FlbT is a flagellar biosynthesis repressor from Alphaproteobacteria. The site considered here is a helical surface where aromatic and aliphatic side chains lie among glutamines, glycines and acidic residues. An 83-residue minibinder meets it mainly through its first two helices.

The target sequence, which may be one domain of the protein: MSLKFRIPAGEKIIVNGAVLTNTSSKAMHFSLENDASIMRERDILLPEHVKTPFENVYLYVQLMYIEPDNHDAHHKSFQDAAQIAFLSTHDNKERNLVFEVVGLIGEKNYYSALKLLQKYFKSIESKAEESAD

The starting binder: QKFDSIKIYELFKGEKFEKILMHAVFQLNYLSEIELTEKQRKEFKKLLKEVKKAVNKAIKSKKITKEQVEVFEEFIKKAESIL

In silico complex, binder last:
């Protein structure tokens, strides 16, 4: 099964470390036919921008996904990050998220783990806006 | 010496006690790297008792594999060694 993705005009993606830019004025649609890492540039988390334990989990999932040659080191760092994130919270939903991510990493499904964490970050951003007047 | 939390999760995924076991695994890996305070020791002892109760129930009902029992016993030995 191929992965299908859409790249809006002017946006960049990273495929196996190569940066591609949609230089056209229209969205482009692609089908990824083989195993490769693919991330939109907007979804890359830089290490210097990590602020929370869950962002640290995201960082190491991302690194396992885009830097497979250094996988074992990132795998160990991911385990530490997951441990810290789990112990940083008493919220059952956040604890279940850690377990879901751990399970996906065990299946080597890094893309789905990144998507799950992105959805979580969006959800807490919405809650923060709701709580602040 | 840390337990591989991913391998343990894969081995115990779907068990009723998976969450409390994984909580204890994360705690053990963390606590093994520090000098424990009395509060941390007391809280870990309490957590470990709850894990033992849940897993022993599964052992008694024979709903747990030999491999799961061996890994759990190894975990308990390590956990008790830091208490």
């Amino acid at each position: 099964m191929s992965l299908k993705f859409r790249i809006p005009a002017g946006e960049k993606i990273i495929v196996n470390g190569a940066v591609l830019t949609n230089t056209s004025s229209k969205a482009m649609h692609f089908s990824l036919e083989n195993d490769a890492s693919i991330m939109r540039e907007r979804d890359i988390l830089l290490p210097e921008h990590v602020k929370t334990p869950f962002e640290n989990v995201y960082l190491y999932v991302q690194l396992m996904y885009i830097e497979p040659d250094n996988h074992d080191a990132h795998h160990k760092s991911f385990q530490d990050a997951a441990q810290i994130a789990f112990l940083s919270t008493h919220d059952n939903k956040e604890r279940n998220l850690v377990f879901e991510v751990v399970g996906l990493i065990g299946e080597k499904n890094y893309y789905s783990a990144l998507k799950l964490l992105q959805k979580y970050f969006k959800s807490i951003e919405s809650k923060a806006e709701e709580s602040a007047d | 010496q840390k337990f591989d939390s991913i391998k343990i999760y894969e081995l115990f995924k779907g068990e009723k006690f998976e969450k409390i076991l994984m909580h204890a695994v994360f705690q053990l890996n963390y606590l093994s790297e520090i000098e424990l305070t009395e509060k941390q020791r007391k809280e870990f002892k309490k957590l470990l008792k709850e894990v033992k109760k849940a897993v022993n129930k599964a052992i008694k009902s024979k709903k747990i594999t030999k491999e799961q029992v061996e890994v759990f016993e190894e975990f308990i030995k390590k956990a008790e060694s830091i208490l």

All structures and effects on binding described here are computed predictions, not laboratory measurements. Each design edits the template, meaning the best binder so far, and is ranked against it.

The first design changes Ile6, in the binder's first helix, to His, and it ranks far worse. Ile6 rests against the target's His75, Phe78 and Gln79, whereas the variant cannot be placed reliably. A polar ring probably suits this partly hydrophobic spot poorly.

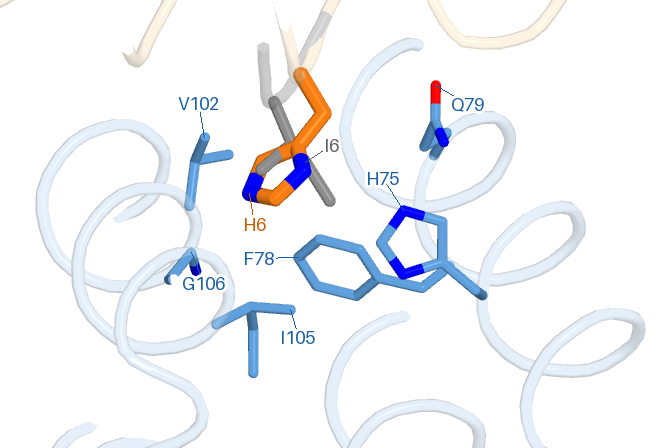
Ile6 (gray) to His (orange), overlaid on the template's pose, with target residues including His75, Phe78 and Gln79 in blue. Only one of the repeated predictions is pictured each time, with dashes for its possible hydrogen bonds; only those that persist from model to model count as bonds in the text.

Changing Ile6 to Tyr also ranks far worse. No dependable complex emerges, and the long aromatic side chain may be too large for the space isoleucine fills.

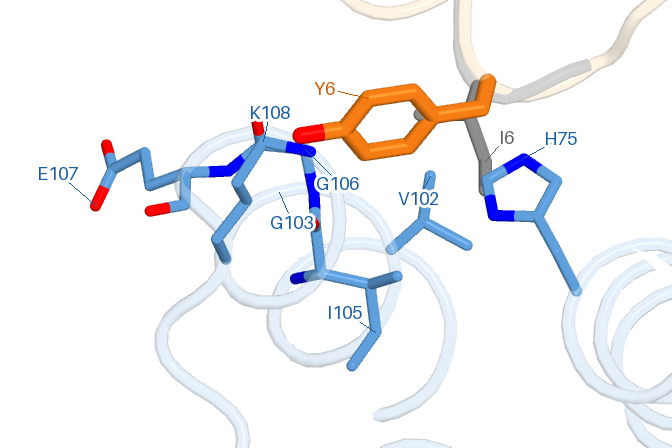
Ile6 to Tyr, overlaid on the template's pose near target His75, Val102 and Ile105.

With Ile6 to Leu, the design again ranks far worse, and its placement is uncertain. Leucine matches isoleucine in size and hydrophobicity but branches one carbon farther from the backbone, which suggests that shape matters here.

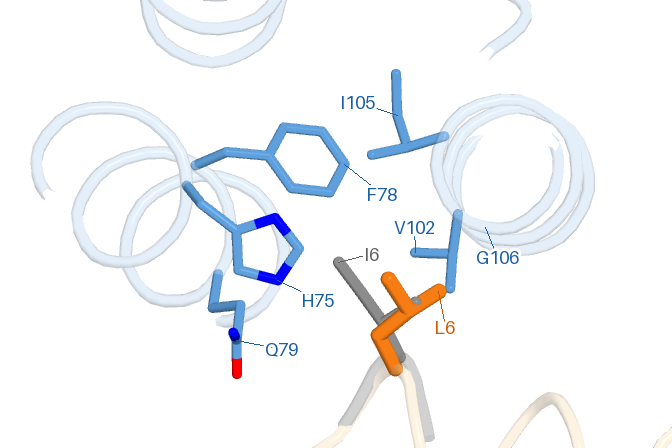
Ile6 to Leu, overlaid on the template's pose near target His75, Phe78 and Gln79.

In the second helix, Phe26 to Thr ranks worse. The phenylalanine ring lies among the target's Gln83, Phe86, Leu87 and Val98. Small, polar threonine presumably cannot cover this largely hydrophobic patch, though the prediction is too unsure to show its contacts.

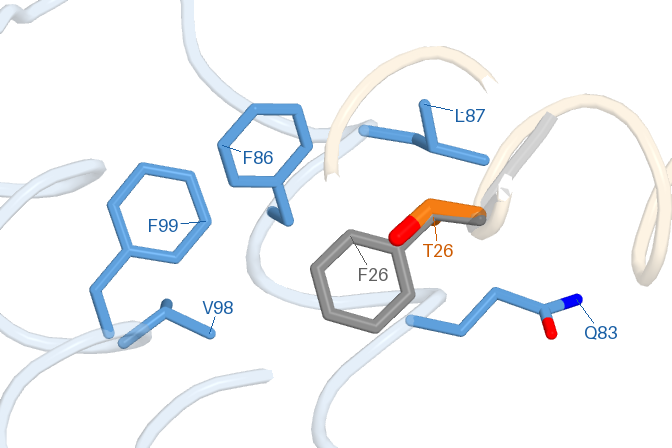
Phe26 to Thr, overlaid on the template's pose near target Phe86, Leu87 and Val98.

Phe26 to Val ranks far worse and leaves the binder without a trustworthy position. Valine is nonpolar, so hydrophobicity alone seems insufficient without the ring's reach and broad face.

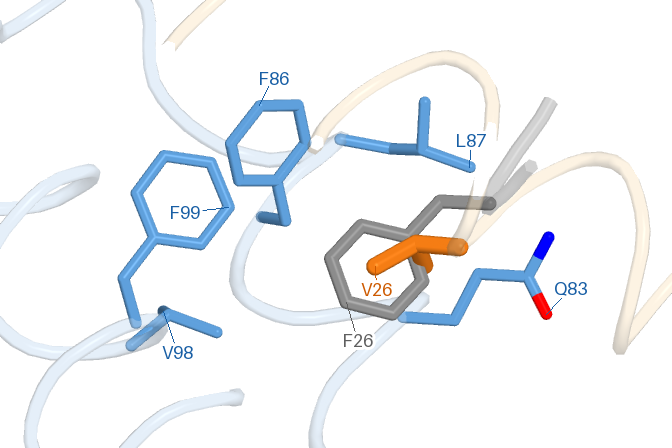
Phe26 to Val, with target Gln83, Phe86, Leu87 and Val98.

The edit Lys13 to Asn, in the loop after the first helix, ranks worse. Lys13 forms a salt bridge with the target's Glu107, which short, neutral asparagine cannot reproduce. That loss may be why the variant finds no clear docking arrangement.

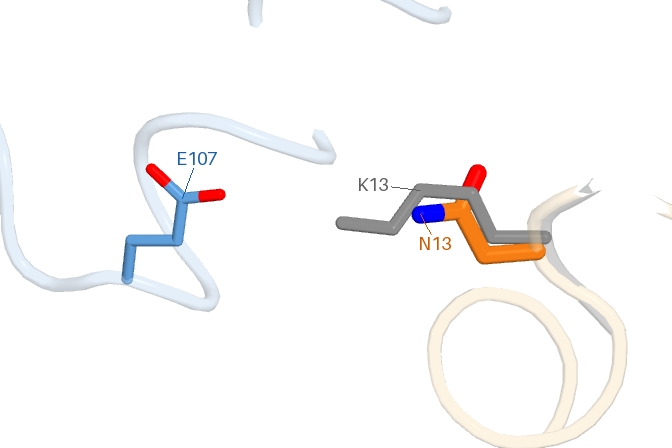
Lys13 to Asn, overlaid on the template's pose beside target Glu107.

Combining Phe26 to Val with Tyr30 to Ser gives a design that ranks far worse. Both original rings touch the target's Leu87, and without them the complex is poorly defined. Since Val26 alone is already very damaging, the effect of serine cannot be read.

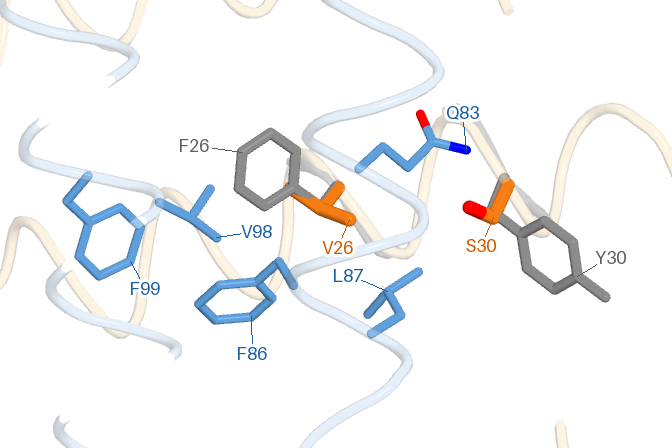
Phe26 to Val and Tyr30 to Ser, overlaid on the template's pose near target Phe86 and Leu87.

Tyr9 to His, in the first helix, ranks about the same, so the template stays. Tyrosine covers the target's Phe99, Val102 and Gly103, while histidine keeps Val102 and Gly103 only. A smaller ring appears adequate, even without reaching Phe99.

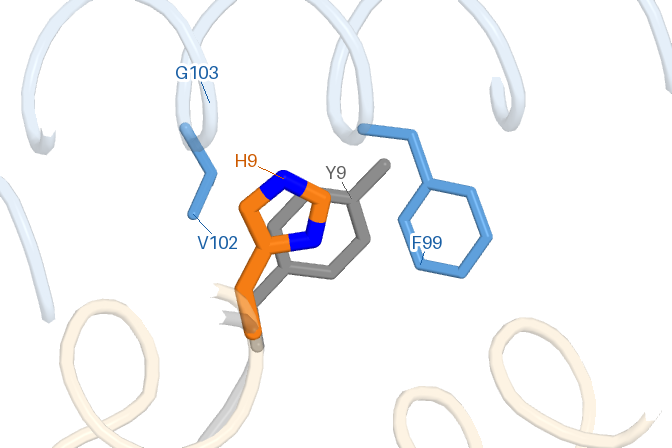
Tyr9 to His, with target Phe99, Val102 and Gly103.

Tyr30 to Glu, in the second helix, ranks better. Glutamate retains the contact with the target's Leu87 and adds a hydrogen bond to its Gln83, although the binder's Gln27 loses touch with Leu87. The carboxylate is a good partner for a glutamine amide, which plausibly outweighs that loss. This design becomes the template.

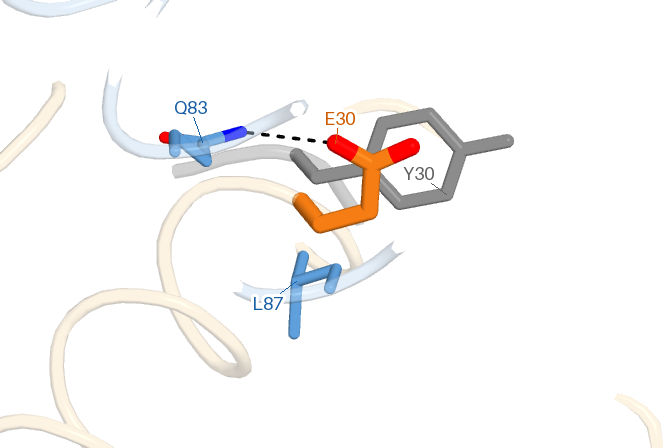
Tyr30 to Glu, with target Gln83 and Leu87.

Earlier in the same helix, His23 to Trp ranks far worse. Histidine sits against the target's Phe86, but the tryptophan variant has no reliable placement. Its double ring may crowd the neighboring helices apart.

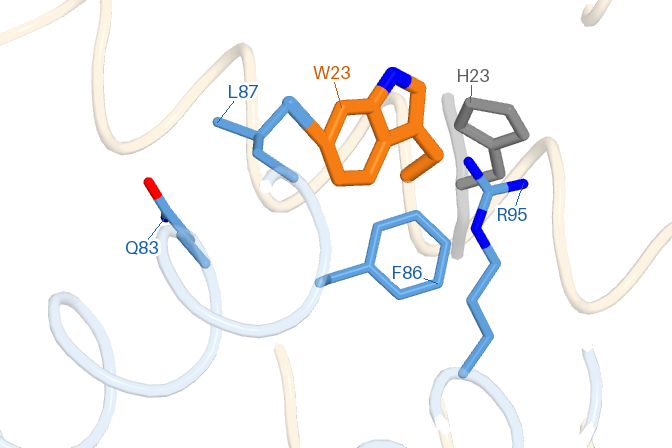
His23 to Trp, with target Phe86, Leu87 and Arg95.

Changing Glu10 to Lys leaves the ranking essentially unchanged, and the edit is not kept. From the first helix, glutamate lies against the target's Gly106, which lysine only grazes. Neither that contact nor the sign of the charge seems to matter much.

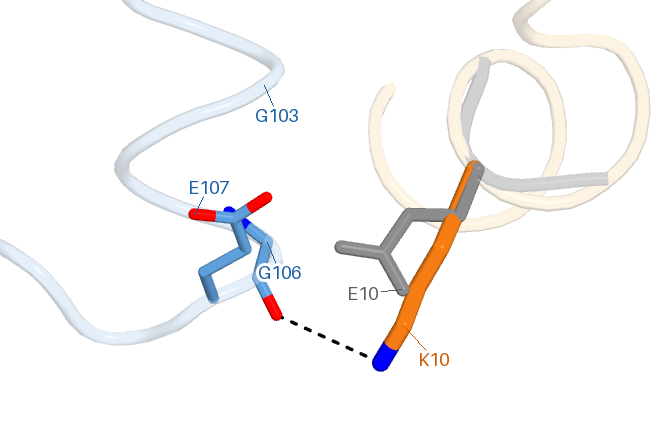
Glu10 to Lys, with target Gly103, Gly106 and Glu107.

With Ile6 to Val, the design ranks better. Valine keeps the target's His75, Phe78 and Gln79 as neighbors and also meets Ile105. Nearby, the binder's Ser5 gains a backbone hydrogen bond to Gln79, while its Asp4 loses a hydrogen bond to that residue. Valine shares isoleucine's branch at the beta carbon, which histidine, tyrosine and leucine lack, and being smaller it may let the helix settle closer. The template now carries Val6 and Glu30.

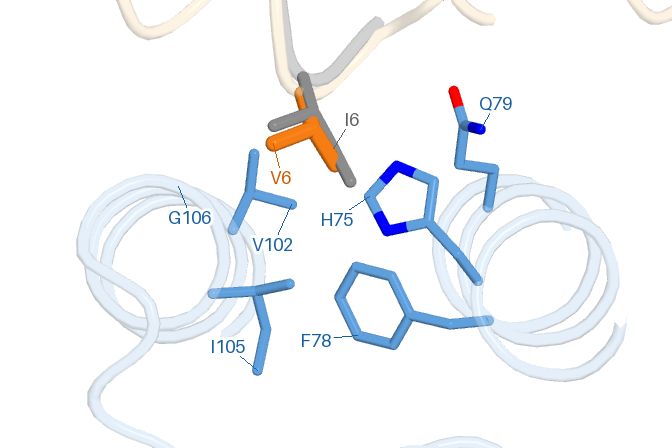
Ile6 to Val, with target His75, Phe78, Gln79 and Ile105.

Tyr9 to Arg ranks worse. Arginine touches the target's Val102 and Gly103 but misses Phe99, and the binder's Val6 loses contact with target Gln79. Histidine also misses Phe99, without penalty, so the likelier cause is a flexible, charged chain replacing a ring over a nonpolar surface.

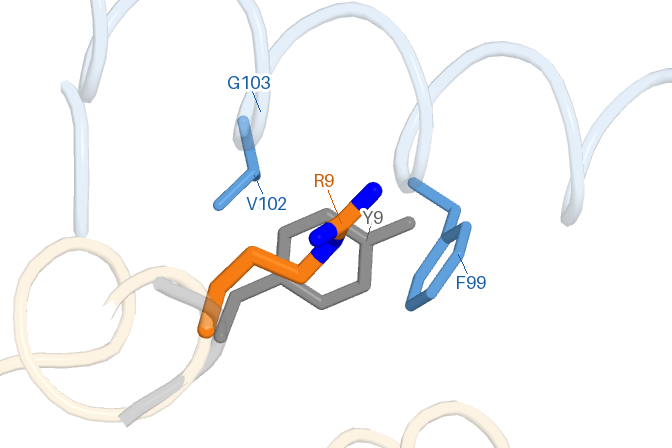
Tyr9 to Arg, with target Phe99, Val102 and Gly103.

In the binder's N-terminal loop, Lys2 to Ala ranks worse. The salt bridge to the target's Asp80 disappears, and alanine makes no lasting contact in its place. The hydrogen bond from binder Glu30 to target Gln83 also goes, so the charge pair may help steady the surrounding interface.

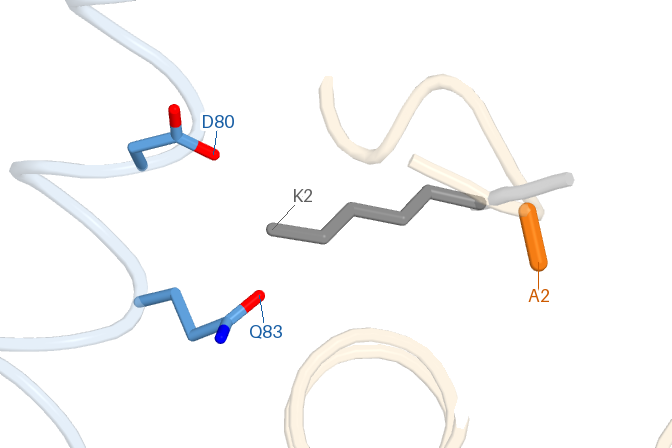
Lys2 to Ala, with target Asp80 and Gln83.

A design pairing Glu10 to Lys with Phe26 to Gln ranks far worse. In the template, Glu10 meets the target's Gly106, and Phe26 its Ala82, Gln83, Phe86 and Val98; the variant's contacts are uncertain. Because Lys10 alone is neutral on an earlier template, suspicion falls on putting a polar amide into the hydrophobic patch.

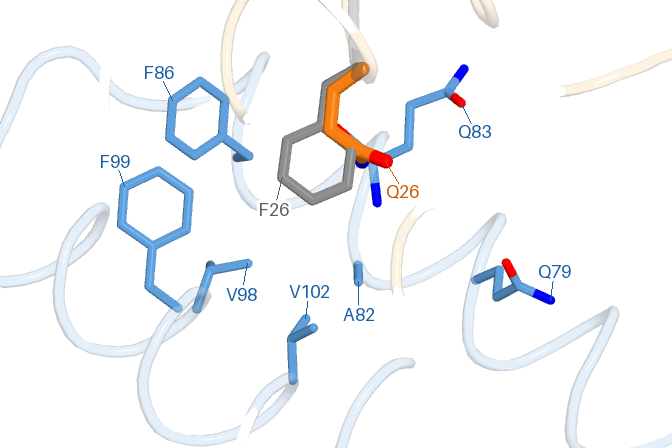
Phe26 to Gln, overlaid on the template's pose near target Ala82, Phe86 and Val98.

Lys19 to Leu, in the second helix, ranks far worse. Lysine both hydrogen bonds to the target's Asn96 and leans on its Phe99. Leucine offers nonpolar surface but lacks the length and the polar tip, a possible reason why no convincing complex is predicted.

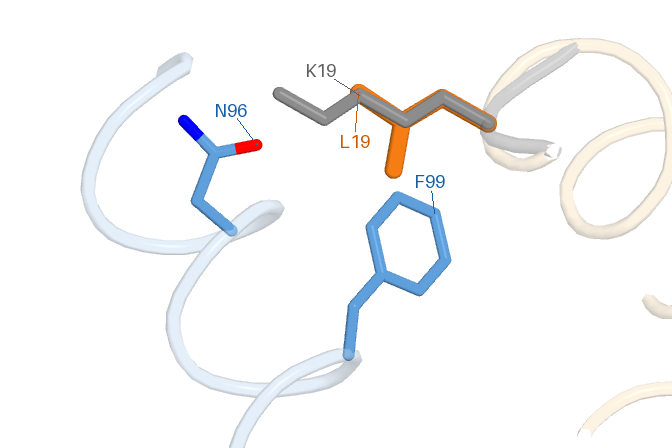
Lys19 to Leu, overlaid on the template's pose near target Asn96 and Phe99.

Together, Lys16 to Gly and Glu30 to Tyr rank better. Position 16 lies in a loop and has no stable target contact before or after. The restored tyrosine gives up the hydrogen bond to target Gln83 but stays against Leu87. The binder's Gln27 also regains Leu87, while its Val6 parts from target Gln79.

These contacts do not explain the gain, particularly as glutamate outranks tyrosine in the earlier comparison. Glycine may ease the turn of the loop, but it is never tested alone, so neither edit can take the credit. Both pass into the template.

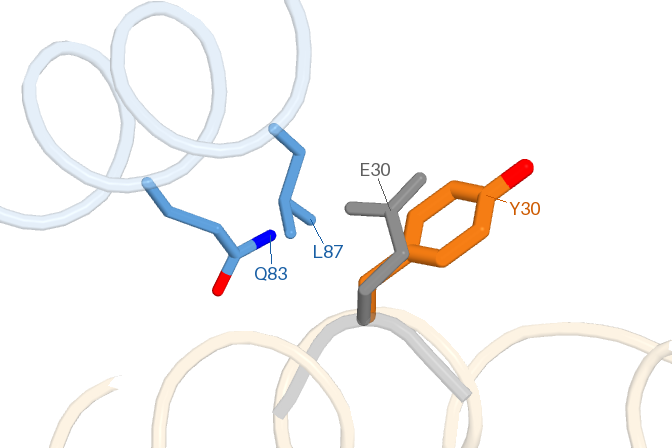
Glu30 to Tyr, with target Gln83 and Leu87.

On this template, Phe26 to Val ranks far worse. Valine touches the target's Gln83, Phe86 and Leu87 but misses Ala82 and Val98, which the ring reaches. Elsewhere, binder Ser5 loses its hydrogen bonds to target Gln79, Val6 trades target Ile105 for Val102, and binder Asn29 gains a hydrogen bond to Gln83. Shortening this side chain appears to shift the fit of both helices.

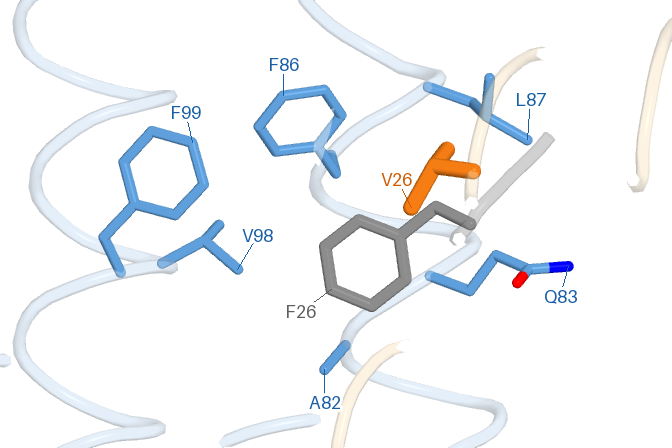
Phe26 to Val, with target Ala82, Gln83, Phe86, Leu87 and Val98.

The best design overall differs from the start by Ile6 to Val and Lys16 to Gly, with position 30 back at tyrosine. It ranks far better than the start, and its interface is predicted with confidence.

Its sequence: QKFDSVKIYELFKGEGFEKILMHAVFQLNYLSEIELTEKQRKEFKKLLKEVKKAVNKAIKSKKITKEQVEVFEEFIKKAESIL

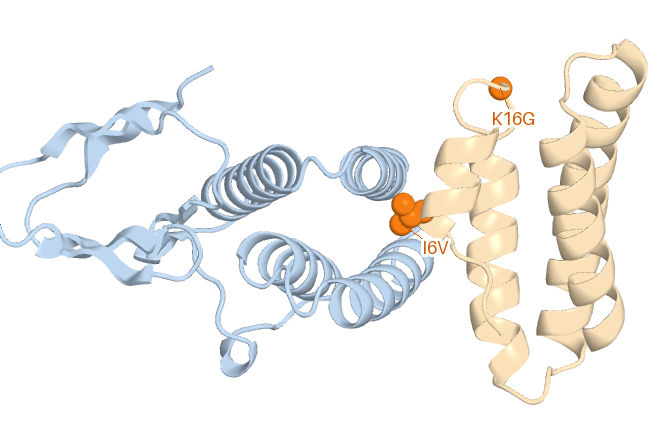
The final complex, with the target pale blue, the binder pale orange and the changes from the start as orange spheres.

Against FlbT, the predictions favor two well-fitted hydrophobic anchors on the binder. Position 6 calls for a small beta-branched side chain, best as valine, against the target's His75, Phe78 and Ile105. Position 26 calls for phenylalanine, spanning the target's Ala82, Gln83, Phe86 and Val98. Around these, they favor lysines at positions 2 and 13 to pair with target Asp80 and Glu107, and at 19 to engage target Asn96 and Phe99.

A ring, either tyrosine or histidine, suits binder position 9, and position 10 tolerates glutamate or lysine. Position 30 can meet target Leu87 with glutamate or tyrosine, the top design combining tyrosine with Gly16. The predictions disfavor leucine or rings at 6, smaller or polar replacements at 26, arginine at 9, tryptophan at 23, and loss of the interface lysines.